An aspartate lay among leucines, isoleucines and valines on the strands of the binding site in the target, a transposase DDE domain from Betaproteobacteria. A 94-residue minibinder was modified stepwise against this site, each variant being compared with the baseline, the best design so far. All structures and binding effects were computed, and none was measured.

Target sequence: MWFGWTLTLHLLVDSTGIKMLGEGEWKTKKHGAEYRWQWRKVHLGIDAETLQIRAIEVTDNRQGDAQMLPSLLTQIPADEPIGCVSGDGAFDTKTCHEAIAARGAIGCIPTRKNARPWKGNSLGVLARNEILRATKRLGRAIWKRWSG

Starting binder sequence: HSSKMKILRALLKLIRLLFESDGKESEEVLEFFVDLVKIANKNGLELQAEDLVDIFIAVMSNGKNIYIEFENKNGKKILRIYTDDGKIVYELEN

Modelled complex:
Amino acid sequence: MWFGWTLTLHLLVDSTGIKMLGEGEWKTKKHGAEYRWQWRKVHLGIDAETLQIRAIEVTDNRQGDAQMLPSLLTQIPADEPIGCVSGDGAFDTKTCHEAIAARGAIGCIPTRKNARPWKGNSLGVLARNEILRATKRLGRAIWKRWSG
Amino acid sequence: HSSKMKILRALLKLIRLLFESDGKESEEVLEFFVDLVKIANKNGLELQAEDLVDIFIAVMSNGKNIYIEFENKNGKKILRIYTDDGKIVYELEN
Repeated sequence: MWFGWTLTLHLLVDSTGIKMLGEGEWKTKKHGAEYRWQWRKVHLGIDAETLQIRAIEVTDNRQGDAQMLPSLLTQIPADEPIGCVSGDGAFDTKTCHEAIAARGAIGCIPTRKNARPWKGNSLGVLARNEILRATKRLGRAIWKRWSG
Repeated sequence: HSSKMKILRALLKLIRLLFESDGKESEEVLEFFVDLVKIANKNGLELQAEDLVDIFIAVMSNGKNIYIEFENKNGKKILRIYTDDGKIVYELEN
């Protein structure tokens, strides 16, 4: 018996904001003597099967979760196949779908409730529009269950 | 998939709780853990979520002058974290 699927990574990605105290604004005449609240984001990619932490980045709060997906993917060796990349709907962006498709992976990313097909024929656009088509055929609840 | 995403979100919540604090020390510790994960992955040492928690406890219990050593010896991959005076405060082999 042959196994065609046994060695491909399923990467789960998400991010969280962390409120940290850092050097900040103080009184009008004095600077640098007090800490102020600053936001950082931690962006994480884990192996869905083993729960190994495969990718991590820290950014300021100006970086969107979706914008960091390409950077997380670069932490997975280029010669390691990725079967699936899963994230929440914040990752339903052209940048994310193009990055996932460029790695030869399937994007397990839900579309927004009133999402419409994207125009174009790049790999990311085609992959995302297939998700939308499958979601309409199966219904959103079923799609989310099956894509997991 | 849904339960696995819940696990990822719980891990992120744990990271947030561990690293939200007053002061510059928390940011430096966060950057240390980012570097640690990257070094471990580059060298093929598998870090699980539980390992991150254990490392955090060891690091926070021993203050500020710590170093990472990674060794690949005879097929054994060993991560050590130690202080300036040579005290090993955490070790993982796999």

In the starting model, the binder's first helix crossed that aspartate, Asp14, and target Leu44 and Ile46. Its second helix covered target Met20, Ile56 and Val58, and the following loop ran beside target Gln52 and Ile53.

In step 1, the swap L8R in the first helix was predicted to be very harmful. Binder Leu8 had rested against target Leu12, Val13, Asp14, Leu44 and Ile46, whereas the arginine variant could not be placed reliably. This largely nonpolar patch probably accommodated a long, charged side chain poorly.

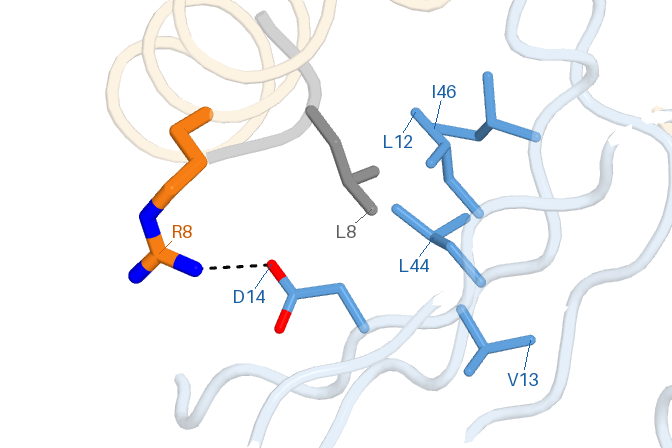
L8R is shown with the old side chain in gray, the new one in orange, and target Leu12, Val13, Asp14, Leu44 and Ile46 in blue. Only one of the repeated predictions is pictured each time, with dashes for its possible hydrogen bonds; the text follows the consensus of the predictions, so the two can differ.

Step 2, L47Y in the loop after the second helix, ranked lower. Binder Leu47 had formed a backbone hydrogen bond with target Ile53; the tyrosine still bonded to that backbone and also lay against target Gln52 and Ile53. Farther away, binder His1 lost target Gly148 and binder Met5 lost target Ser86, which may have outweighed the added packing.

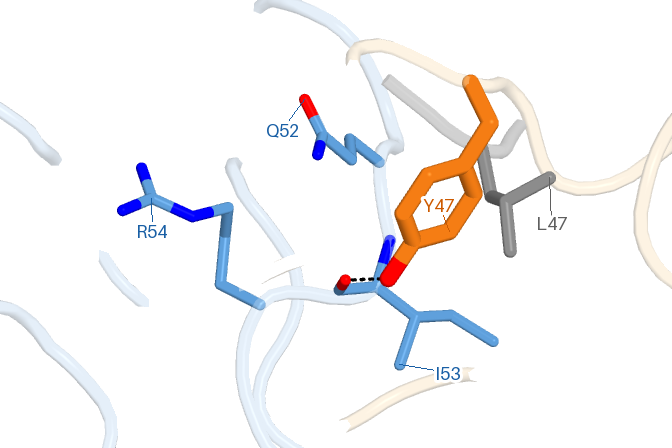
L47Y is shown beside target Gln52, Ile53 and Arg54.

In step 3, Q48L in the same loop was predicted to be helpful and entered the baseline. The glutamine had only grazed target residues Thr50 to Ile53, while the leucine settled against target Gln52. Binder Phe19 also reached target Ile18, although binder Asn41 lost its hydrogen bond to target Gln52. Closer packing of the loop plausibly explained the gain.

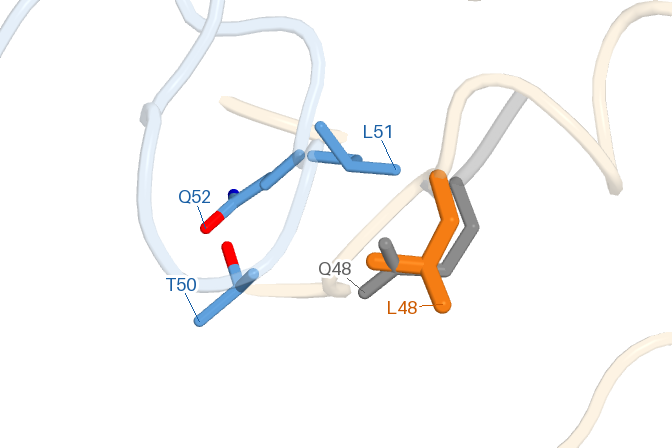
Q48L is shown with target Thr50, Leu51 and Gln52.

Step 4 combined I7V, L11I and A49P and was favored by the calculation, so all three were kept. In the binder's first helix, Val7 preserved the contact with target Leu51, and Ile11 touched target Leu44 more lightly than leucine had. In its third helix, Pro49 traded alanine's backbone hydrogen bond with target Leu51 for packing against that residue. Binder Asn41 regained its bond to target Gln52. Proline may have steadied the start of the helix, but no swap could be credited separately.

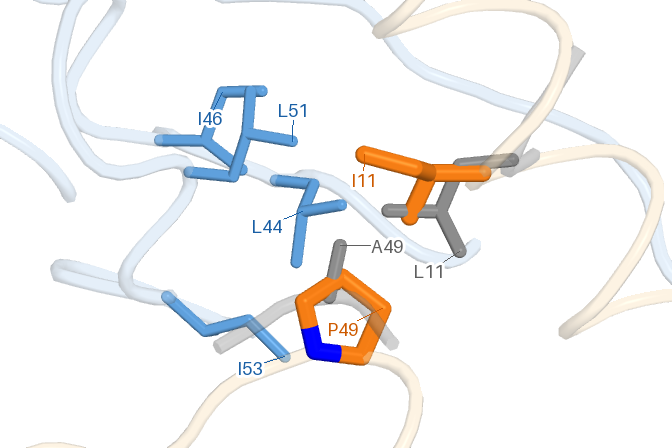
A49P and L11I are shown with target Leu44, Ile46, Leu51 and Ile53.

Step 5 applied L8R to this new baseline, and the predicted effect was strongly negative. The arginine formed a salt bridge with target Asp14 and still touched target Leu12, but gave up leucine's contacts with target Val13, Leu44 and Ile46. Binder Lys4 and Met5 lost contacts too. The charge pair apparently could not repay the lost hydrophobic packing.

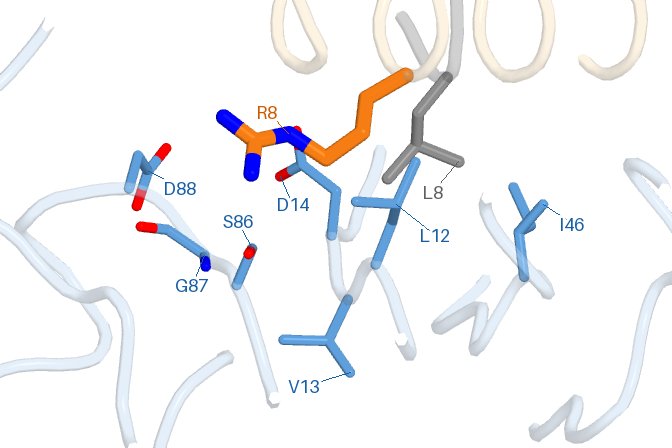
L8R is shown amid target residues including Leu12, Val13, Asp14 and Ile46.

In step 6, S2A, L8R and F19K, all in the first helix, together ranked far lower. The binder shifted, leaving its Ala2 and Arg8 without lasting partners, and its Lys19 merely brushed target Lys19 where phenylalanine had met target Ile18. Given the single swaps, losing binder Leu8 was a likely cause.

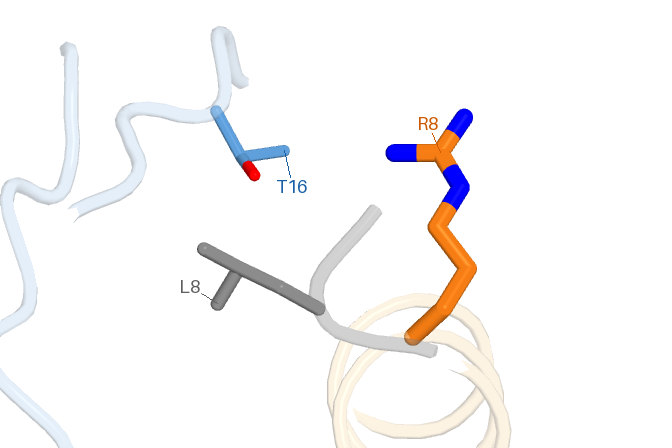
L8R is shown near target Thr16, with the old binder superposed on the new pose.

Step 7, comprising L8R, S26A and E46K, was predicted to destabilize the complex greatly. Binder Arg8 paired with target Asp14 but lacked leucine's reach to target Val13, Leu44 and Ile46, and binder Met5 came away from target Leu12, Ser86 and Gly87. The loop swaps changed little locally: binder position 26 still skimmed target Met20, and position 46 stayed against target Gln52. This again suggested the arginine as the main liability.

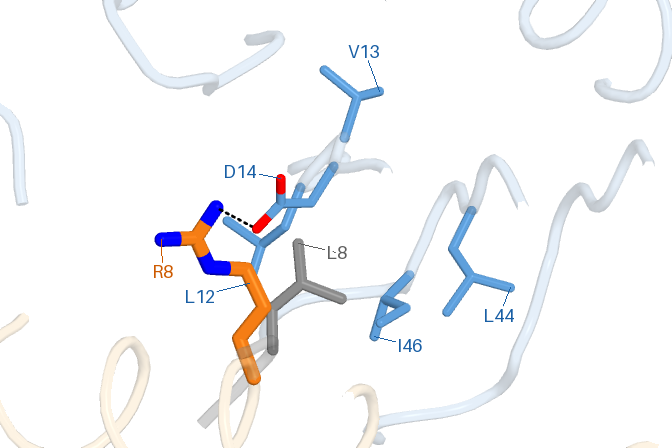
L8R is shown with target Leu12, Val13, Asp14, Leu44 and Ile46.

In step 8, V34A in the second helix was predicted to be harmless but brought no gain, and valine stayed. Alanine kept the contact with target Ile56 and lost that with target Val58, while binder Leu30 picked up target Ile18. The position seemed to tolerate a smaller nonpolar side chain.

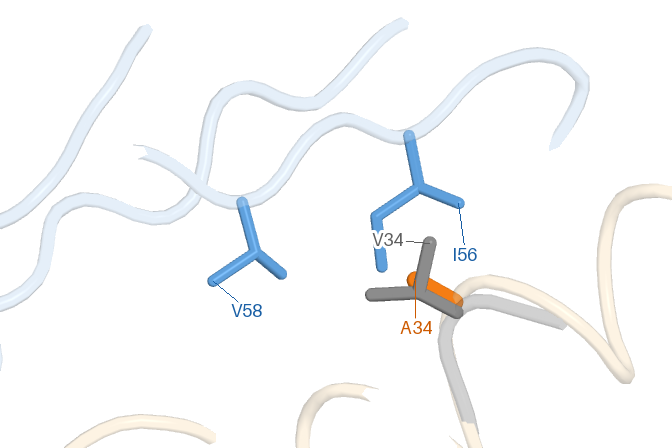
V34A is shown with target Ile56 and Val58.

The calculation disfavored step 9, which combined R16M, E27R and L45R. Binder Glu27, in the second helix, had formed a salt bridge with target Arg40; arginine still touched target Met20 but put two positive charges close together. Binder Met16 kept the contact with target Ile18, and loop position 45 remained marginal. Repulsion was a plausible cause, although binder Phe19 also lost target Ile18 and binder Glu20 its hydrogen bond to the backbone of target Lys19.

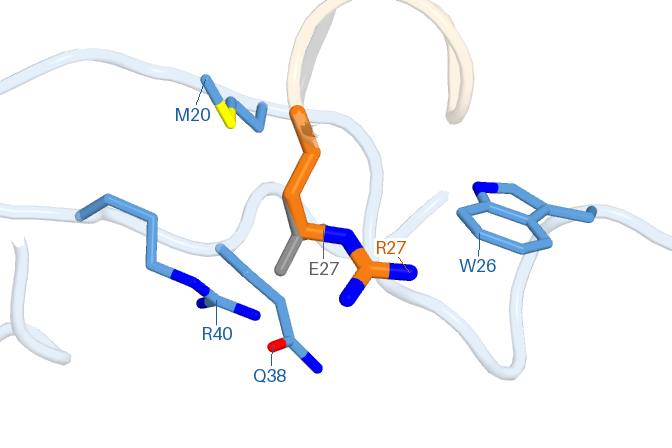
E27R is shown with target Met20, Trp26, Gln38 and Arg40.

Step 10 introduced M5V, L30D and K38Q and ranked far lower. No dependable binding arrangement emerged. Previously, binder Met5 had covered target Leu12, Ser86 and Gly87, binder Leu30 had nestled among target Met20, Val42 and Val58, and binder Lys38 had paired with target Glu57. An aspartate among nonpolar side chains was probably costly, but shortening the methionine or removing the salt bridge could also have contributed.

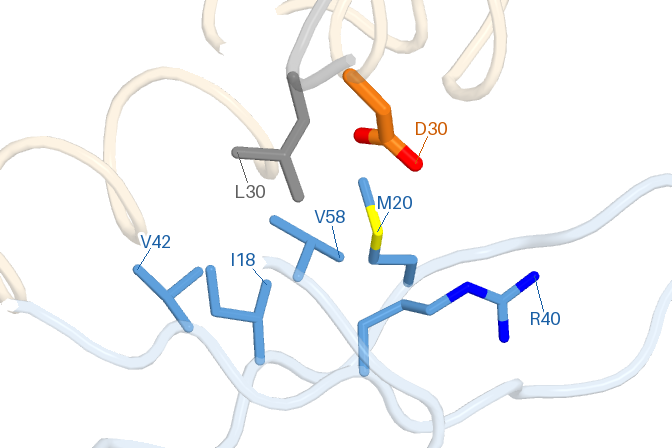
L30D is shown on the earlier design's pose with target Ile18, Met20, Arg40, Val42 and Val58.

In step 11, L8W, E20I and L45S were jointly predicted to be very harmful. Of binder Leu8's partners, tryptophan retained only target Leu44, and binder Leu12 lost target Asp14. Binder Ile20 gave up glutamate's packing with target Ile18 and Lys19 and its hydrogen bond to the latter's backbone, while binder position 45 stayed peripheral. Tryptophan may have been too bulky despite being hydrophobic, though its effect was not isolated.

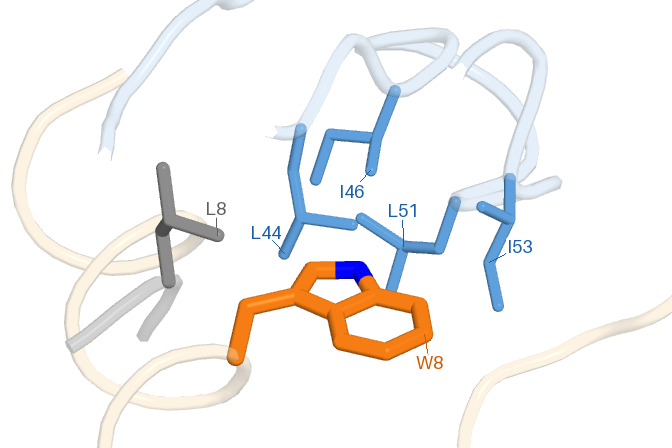
L8W is shown with target Leu44, Ile46, Leu51 and Ile53, the old binder overlaid on the new pose.

Step 12, with K4L, N41I and E46K, was predicted to stabilize the complex and became the baseline. In the first helix, binder Leu4 lost lysine's hydrogen bond to the backbone of target Ala48 but extended its packing from Ala48 to target Leu12 and Gly148. In the second, binder Ile41 lay against target Ile53 and Arg54, without asparagine's hydrogen bonds to their backbones and to target Gln52. Binder Lys46 stayed on target Gln52, and binder His1 gained a bond to the backbone of target Gly87. Added nonpolar contact seemed to outweigh the lost hydrogen bonds, although the swaps were assessed only together.

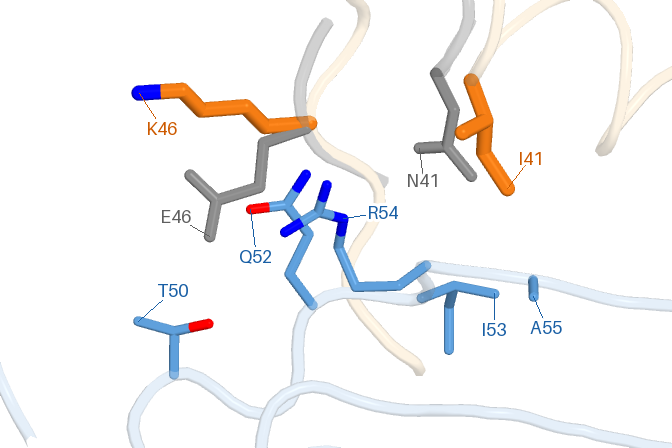
N41I and E46K are shown with target Thr50, Gln52, Ile53, Arg54 and Ala55.

For step 13, combining L8R, L18F and S26A, the predicted effect was strongly negative. The binder moved, its Arg8 held only a salt bridge to target Asp14 in place of leucine's packing, and its His1 lost bonds to target Gly87 and Gly148. Binder Ala26 remained at the fringe of target Met20. Binder Phe18 reached target Ile18 and Met20, which leucine had not, but this apparently did not compensate.

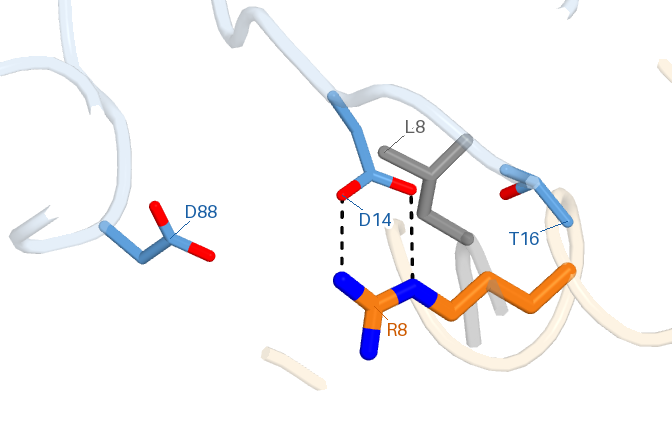
L8R is shown with target Asp14, Thr16 and Asp88, the old binder superposed on the new pose.

In step 14, L8R alone was heavily disfavored by the calculation. The binder shifted, the arginine found no stable partner in place of leucine's nonpolar patch, and binder His1 and Met5 lost contacts. The swaps accumulated elsewhere thus appeared not to have made binder Leu8 dispensable.

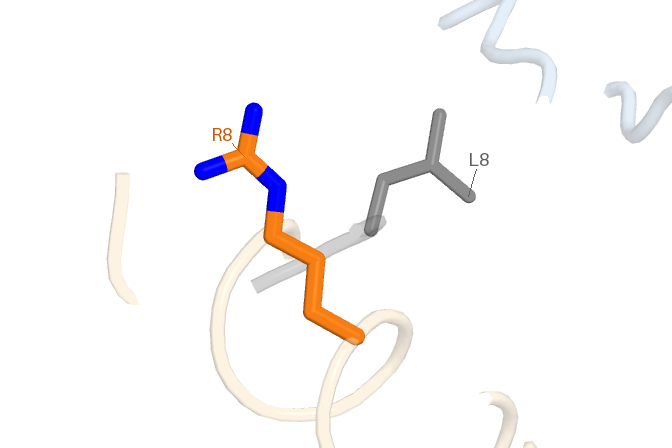
L8R is shown with the old binder overlaid on the new pose and no target residue near enough to draw.

Step 15, S2A at the start of the first helix, ranked about level with the baseline and was not kept. Serine had only brushed target Lys144, and alanine made no persistent contact, while binder His1 lost its packing against target Gly148. The position probably contributed little to the interface.

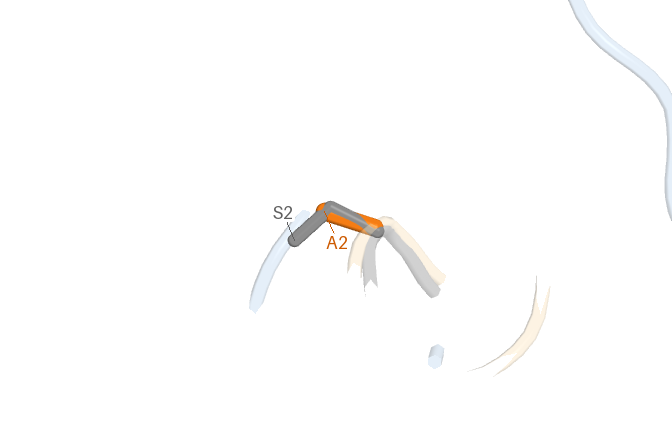
S2A is shown with no target residue near enough to draw.

The best design was that of step 12, which carried K4L, I7V, L11I, N41I, E46K, Q48L and A49P. It ranked far higher than the starting binder, and its interface was predicted with confidence.

Final binder sequence: HSSLMKVLRAILKLIRLLFESDGKESEEVLEFFVDLVKIAIKNGLKLLPEDLVDIFIAVMSNGKNIYIEFENKNGKKILRIYTDDGKIVYELEN

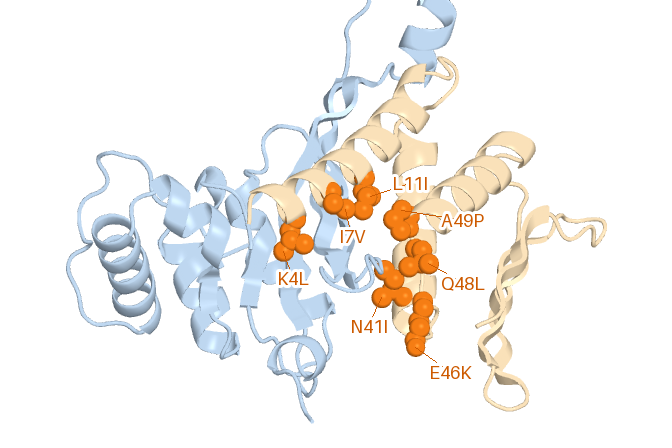
The final complex is shown with the target in pale blue, the binder in pale orange, and side chains that differ from the start as orange spheres.

Overall, the predictions favored an aliphatic binder face centered on Leu8, over target Leu12, Leu44 and Ile46. Binder Met5 and Leu12 flanked it, and binder Leu30 covered target Met20, Val42 and Val58. Nonpolar additions at the rim were favored too: binder Leu48 on its own, and Leu4, Ile41 and Pro49 within combinations. The preferred models kept an acid at binder position 27 facing target Arg40, a base at 38 facing target Glu57, and a backbone hydrogen bond from 47 to target Ile53, while binder positions 2 and 34 tolerated alanine. Combinations placing tryptophan at binder position 8, arginine at 27 or aspartate at 30 were disfavored. The predictions argued most clearly against arginine at position 8, even when it paired with target Asp14.